Substitutions in a minibinder against citrate lyase holo-[acyl-carrier protein] synthase

The starting design is a 65-residue minibinder that lays its second strand alongside a strand of its target, citrate lyase holo-[acyl-carrier protein] synthase from Bifidobacterium. All structures and binding changes described here are computed predictions, not experimental observations.

Target sequence: MILDSGQPQSLEAILEGRQWREDAQRSLMDEFPESTVVAIKLNTPGAIKTNAALRAIFRAGLAEFADRAQDEGFCDERWHVYISRATGPEAFVVYKDDWRWVKAVAVRFEDASAMGRLFDIDVMRHGQVGQLSRTDLGMPQRRCLVCSRPAKECARSQTHSAQELKEAVERRYLDYCGTAARRLRCAAKLSGDRAGRASVDGANPAPTEEFGHV

Starting binder sequence: MRRRRLILEFPPDDPDVEVTVSWVGFTLVVPPSPRPKEVTAAPNGVRLFVTEGNGRVRLEIEIED

Binder residues Glu18, Thr20 and Ser22 form backbone hydrogen bonds with target Ser84, Tyr82 and His80, respectively. On the binder's first strand, Arg4 rests against target Phe32, Leu6 against Leu28, Trp79 and Val81, and Phe10 against Trp20. Binder Trp23 and Ile61 both meet target Trp79. Each step makes its substitutions in the binder, starting from the best design so far and judged against it.

Problem 1. What does Arg4Tyr+Asp13Ala do to binding?

Solution. Predicted affinity decreases, so both are dropped. Arg4 originally lies against target Phe32, while Asp13, in a loop, has no lasting contact. The variant cannot be placed reliably on the target, which leaves the cause open.

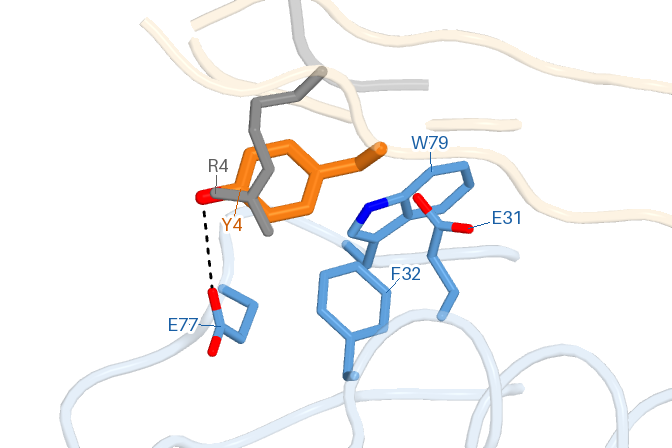
Arg4Tyr near target Glu31, Phe32 and Trp79, with the old side chain gray, the new one orange and target residues blue. Here and below, any dashes link polar atoms that lie close in one sampled model; the description keeps to bonds found in a majority of the models.

Problem 2. How does Glu18Asp+Ile61Val fare?

Solution. It is expected to be a weaker binder and is set aside. Both substitutions shorten an interface residue: Glu18 pairs with the backbone of target Ser84, and Ile61, on the sixth strand, touches Trp79. With no dependable model of the new complex, either could be responsible.

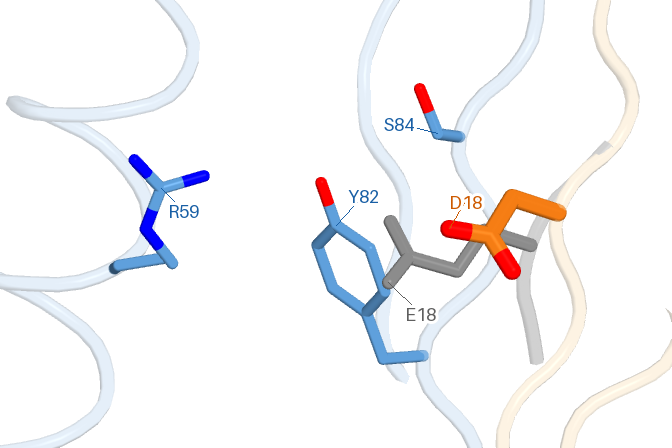
Glu18Asp with target Arg59, Tyr82 and Ser84.

Problem 3. What follows from Arg5Glu+Glu18Asp?

Solution. Predicted affinity falls, and the binder's position is again uncertain. Arg5 only grazes target Glu31 and Trp79, though reversing its charge near Glu31 could be unfavorable. The shortened residue 18 is also a suspect. Neither is kept.

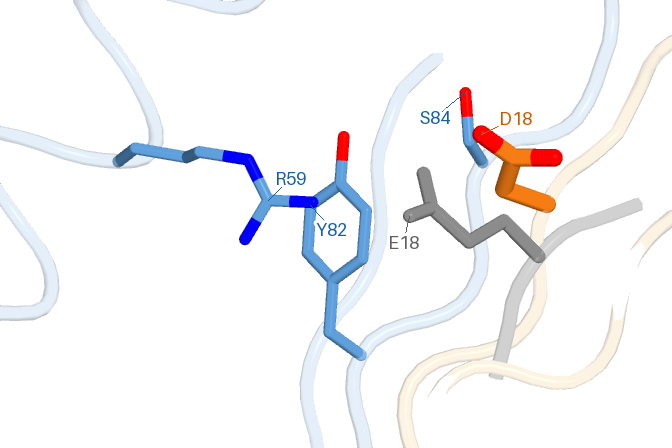
Glu18Asp, overlaid on the earlier design's pose, with target Arg59, Tyr82 and Ser84.

Problem 4. What is the effect of Leu6Val+Asp16Gly?

Solution. Predicted affinity is essentially unchanged, and the starting design stays. The binder shifts, with the smaller Val6 keeping target Leu28 and Trp79 while trading Val81 for Glu31. Loop residue 16 just brushes target Ser84 either way.

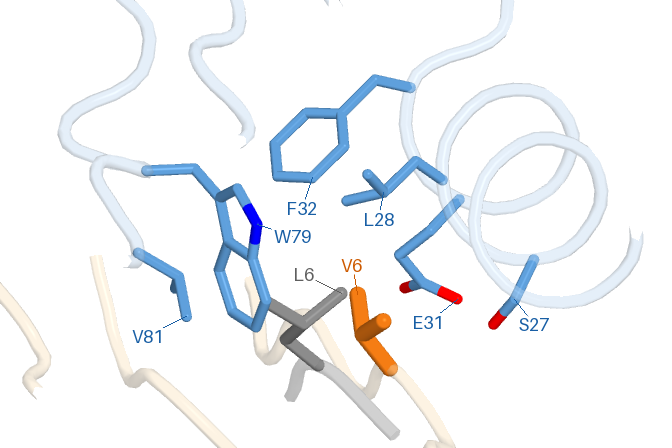
Leu6Val among target Leu28, Glu31, Phe32, Trp79 and Val81.

Problem 5. How does Leu8Ile+Val19Ile compare?

Solution. A weaker binder is expected, so it is discarded. Leu8 has no persistent contact in the starting design, and Val19 only skims target Val81, Tyr82 and Ile83. Both replacements are hydrophobic and suit strands, yet no reliable placement emerges. The contacts do not explain why.

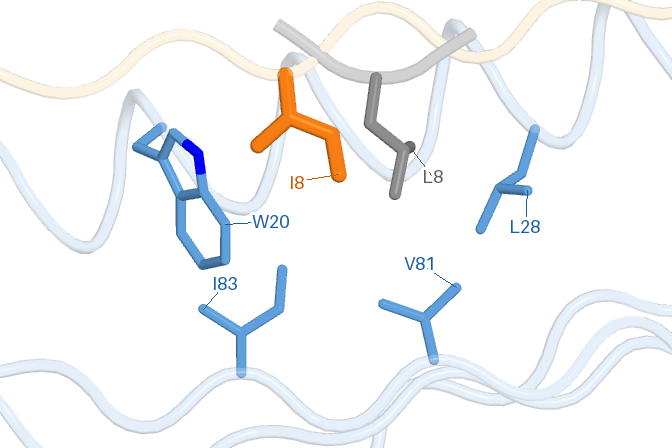
Leu8Ile with target Trp20, Leu28, Val81 and Ile83.

Problem 6. What happens with Arg5Leu+Glu18Asp?

Solution. Predicted affinity decreases, with no trustworthy placement, and the pair is dropped. Glu18Asp has now accompanied a loss with different partners. Aspartate is a poor strand former and may unsettle the pairing with target Ser84, although it is never tested alone.

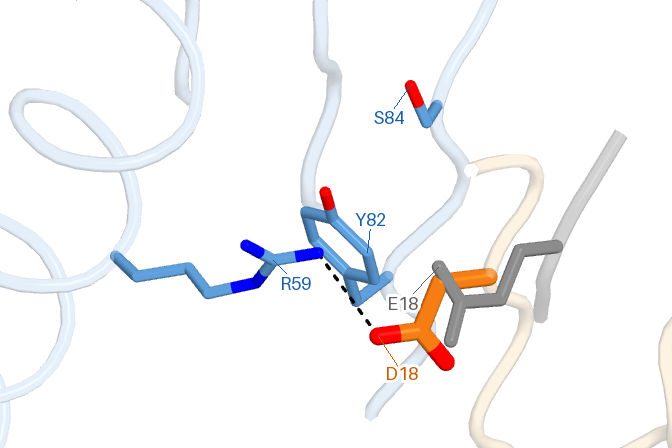
Glu18Asp beside target Arg59, Tyr82 and Ser84.

Problem 7. What does Pro11Ala+Glu18Lys bring?

Solution. The variant is expected to bind more weakly and is not kept. Pro11 sits in a loop, lightly touching target Glu16 and Arg85. Alanine could loosen that loop, or lysine could be unwelcome beside target Ser84, but the modelled complex is too uncertain to say.

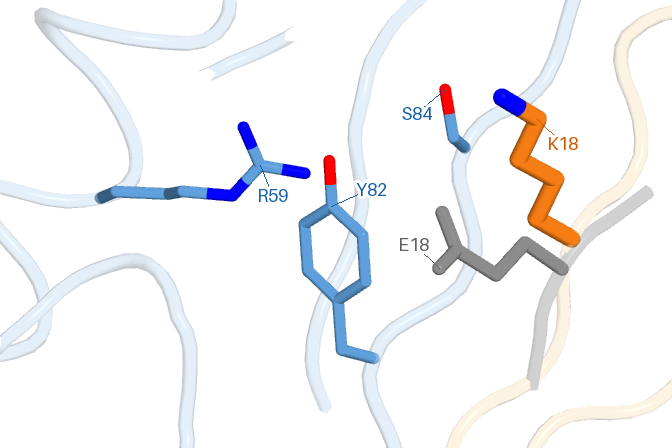
Glu18Lys with target Arg59, Tyr82 and Ser84.

Problem 8. How does Glu18Leu+Thr20Met perform?

Solution. Predicted affinity holds about steady, so the starting design remains. The binder shifts, but both backbone pairings survive, suggesting that position 18 need not be acidic. Met20 keeps target Tyr82 and reaches Pro207. Possibly offsetting this, binder Ser22 stops packing against target His80, and binder Asp65 nears the like-charged target Glu77.

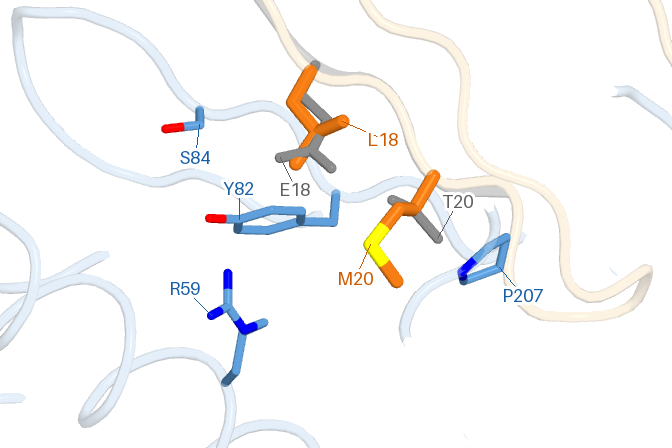
Thr20Met and Glu18Leu with target Arg59, Tyr82, Ser84 and Pro207.

Problem 9. What results from Val21Asn+Ile61Pro?

Solution. Predicted affinity drops, and the variant, which has no convincing placement, is set aside. Val21 lightly touches target Trp79, His80 and Val81, and Ile61 rests on Trp79. Asparagine is polar and proline lacks a backbone hydrogen-bond donor, so either could disturb these hydrophobic strand positions.

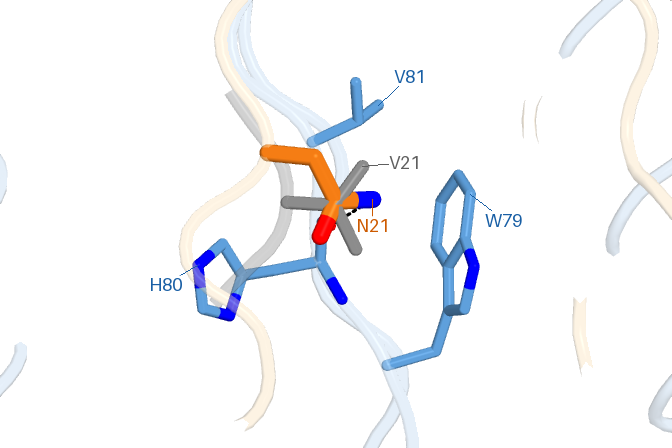
Val21Asn with target Trp79, His80 and Val81.

Problem 10. What does Asp14Glu+Val17Ile do?

Solution. Predicted affinity increases greatly, making this the best design so far. In the loop before the second strand, Asp14 only grazes target Ala86, whereas the longer Glu14 forms a salt bridge with Arg85. Ile17, like the valine, makes little contact. The binder also shifts, bringing its Arg4 onto target Trp79. The salt bridge is the likeliest contributor, though the substitutions are not separated.

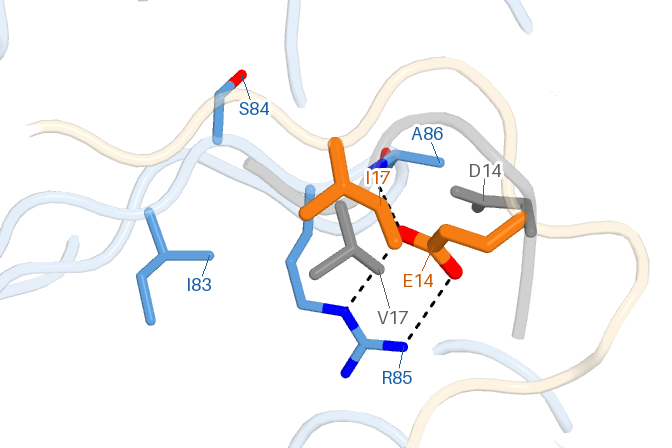
Asp14Glu and Val17Ile with target Ile83, Ser84, Arg85 and Ala86.

Problem 11. How does Arg4Tyr+Thr20Ile fare in this design?

Solution. A weaker binder is predicted, and neither is retained. Tyr4 keeps target Phe32 and Trp79 but loses arginine's packing and hydrogen bond with Glu31, whose backbone accepted the bond. Ile20 preserves the contacts with target Tyr82, and binder Val21 gains target Val81. The lost bond may matter, but so may the loss of threonine's hydroxyl.

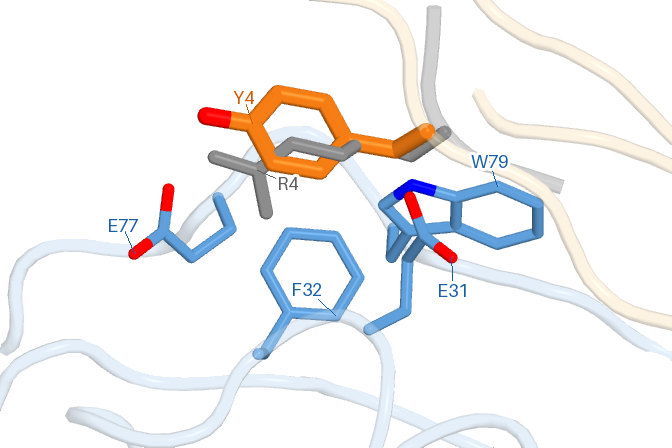
Arg4Tyr with target Glu31, Phe32, Glu77 and Trp79.

Problem 12. What is expected of Glu14Arg+Asp16Phe?

Solution. Predicted affinity decreases, so the pair is dropped. Arg14 cannot form the salt bridge with the equally positive target Arg85, and Phe16 merely brushes Ile83 and Ser84. As the binder shifts, its Arg4, Leu6 and Leu8 lose target Trp79, Ala24 and Trp20, respectively. This is consistent with Glu14 acting as an anchor.

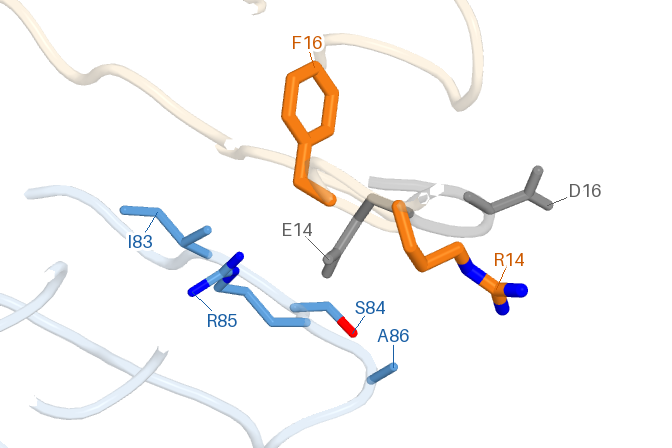
Glu14Arg and Asp16Phe with target Ile83, Ser84, Arg85 and Ala86.

Problem 13. What happens with Phe10Val+Val30Leu?

Solution. Predicted affinity falls sharply, and the variant is discarded. Phe10 lies against target Trp20 and Arg85, which valine scarcely reaches. The binder moves, its Arg4 leaving target Trp79 and its Leu8 leaving Ile83. Residue 30, on the third strand, has no lasting target contact in either form, so losing the aromatic ring is the more probable cause.

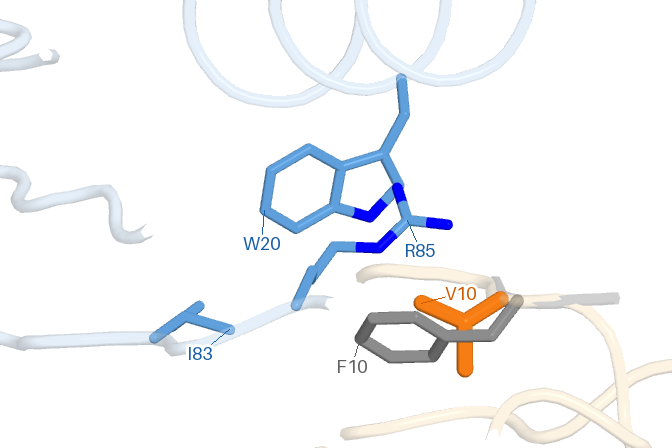
Phe10Val with target Trp20, Ile83 and Arg85.

Problem 14. How does Arg4Tyr+Leu8Phe compare?

Solution. It is expected to be a stronger binder, and both are carried forward. Leu8 by now meets target Trp20, Ala24 and Ile83; Phe8 keeps these and adds Val81 and Phe92, spanning a hydrophobic patch between helix and sheet. Tyr4 rests on target Glu31 and Phe32, without arginine's hydrogen bond or Trp79 contact. With a shift of the binder, its Leu6 trades target Ala24 for Phe32, and its Ile61 trades Trp79 for Val81. Since Arg4Tyr accompanied losses earlier, Phe8 is the more plausible source of the gain.

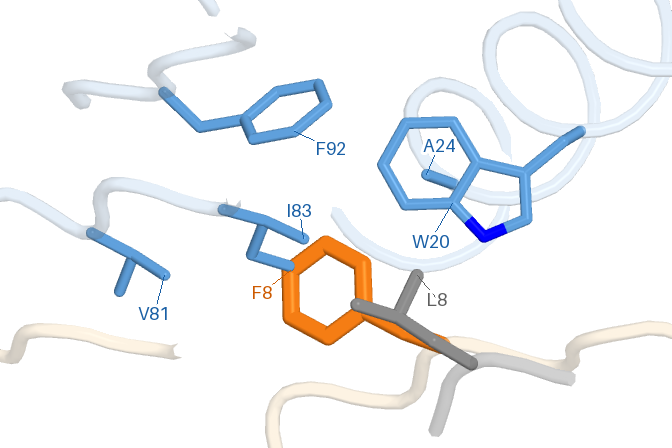
Leu8Phe among target Trp20, Ala24, Val81, Ile83 and Phe92.

Problem 15. What does Thr20Ile+Ser22Thr do?

Solution. Predicted affinity goes down, so both are left behind. Backbone pairing persists, but Thr22 loses serine's additional hydrogen bond and packing with target His80, perhaps because its methyl group fits poorly. Binder Leu6, Glu18 and Ile61 also lose packing. Ile20 still meets target Tyr82, yet this is its second appearance in a loss.

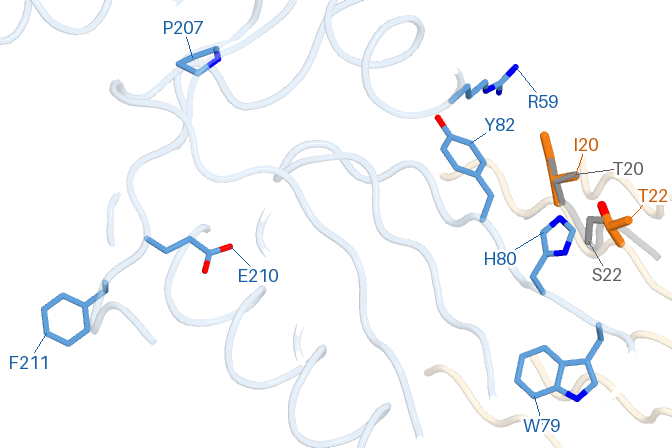
Thr20Ile and Ser22Thr with target Trp79, His80 and Tyr82.

Problem 16. What follows from Glu9Arg+Asp65Tyr?

Solution. A much weaker binder is expected, and it is not kept. The first strand's hydrogen bond from the backbone of residue 9 to target Trp20 survives. At the binder's C-terminus, Tyr65 replaces a like-charge approach to target Glu77 with hydrogen bonds and packs against Glu77 and Trp79, but forfeits the salt bridge with Arg78. That bridge may outweigh the new contacts, though the charge reversal at position 9 could also contribute.

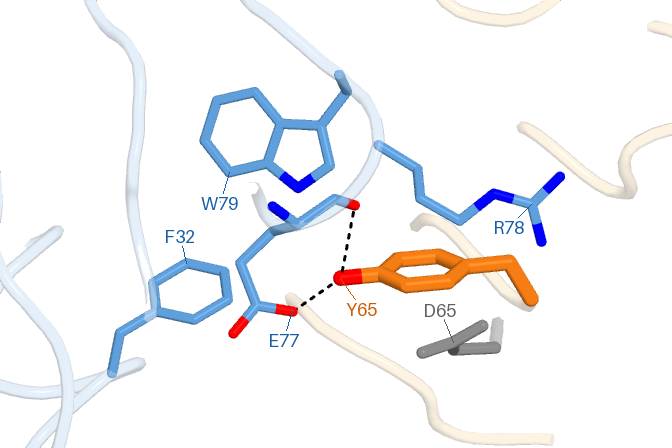
Asp65Tyr with target Phe32, Glu77, Arg78 and Trp79.

Problem 17. What is the effect of Leu6Val+Val24Lys?

Solution. Predicted affinity increases, and this becomes the best design so far. Val6 touches the same target residues as leucine: Leu28, Phe32 and Trp79. Lys24, in a loop, just grazes target Arg78, where valine had no steady contact. Binder Tyr4 gains a hydrogen bond to Arg78, while binder Ile61 loses target Val81. The new bond may help, but neither substitution can be credited alone, and Leu6Val was part of a neutral step earlier.

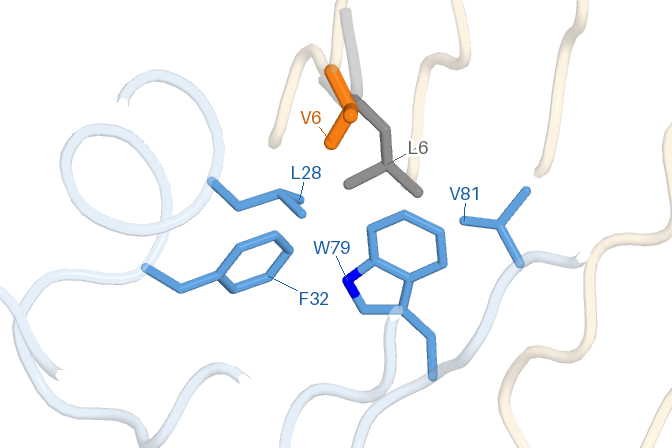
Leu6Val with target Leu28, Phe32, Trp79 and Val81.

Problem 18. How does Trp23Ala+Asp65Glu fare?

Solution. Predicted affinity decreases, and the pair is dropped. Glu65 preserves the salt bridge with target Arg78, but Ala23 hardly reaches Arg78 and Trp79, which the tryptophan covered. Binder Pro15 and Glu18 gain packing with target Ala86 and Tyr82, while binder Val19 loses Ile83. Removing the large ring is the likelier cause.

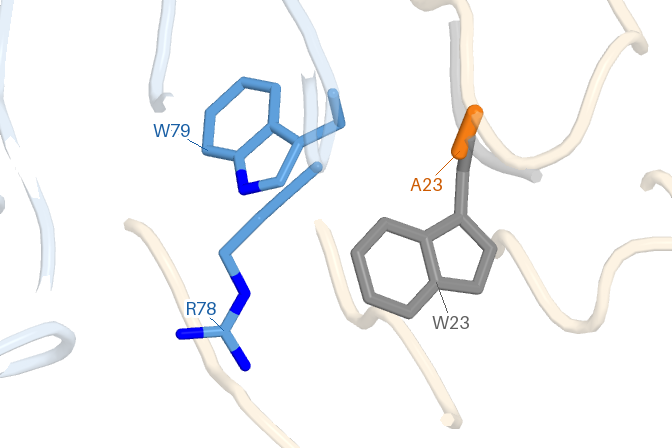
Trp23Ala with target Arg78 and Trp79.

The best design overall comes from step 17 and carries Arg4Tyr+Leu6Val+Leu8Phe+Asp14Glu+Val17Ile+Val24Lys. It is expected to be a much stronger binder than the starting design, and its interface is modelled with confidence.

Final binder sequence: MRRYRVIFEFPPDEPDIEVTVSWKGFTLVVPPSPRPKEVTAAPNGVRLFVTEGNGRVRLEIEIED

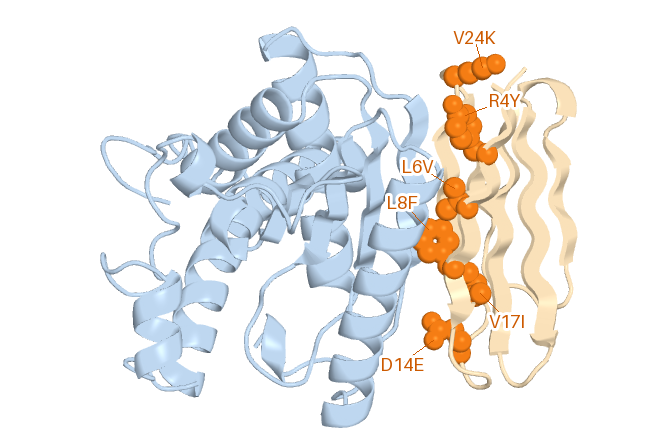
The whole final complex, with the target pale blue, the binder pale orange and side chains that differ from the start as orange spheres.

For this target, the predictions favor a binder strand paired through positions 18, 20 and 22 with target Ser84, Tyr82 and His80. Glutamate, threonine and serine suit these positions, with leucine and methionine tolerated together at 18 and 20. The favored hydrophobic face has phenylalanine at binder position 8 between the target's helix and sheet, phenylalanine at 10 against Trp20 and Arg85, valine or leucine at 6 against Leu28, and tryptophan at 23 over Arg78 and Trp79. Binder Tyr4 fits against target Phe32 in this setting. Acidic binder residues at 14 and 65 meet target Arg85 and Arg78, with glutamate providing the reach at 14.

Because substitutions came in pairs, the cautions are inferences. The predictions argue against shrinking the aromatic residues at binder positions 10 and 23, removing either salt bridge, placing aspartate or lysine at 18, combining isoleucine at 20 with threonine at 22, and putting asparagine or proline into hydrophobic strand positions.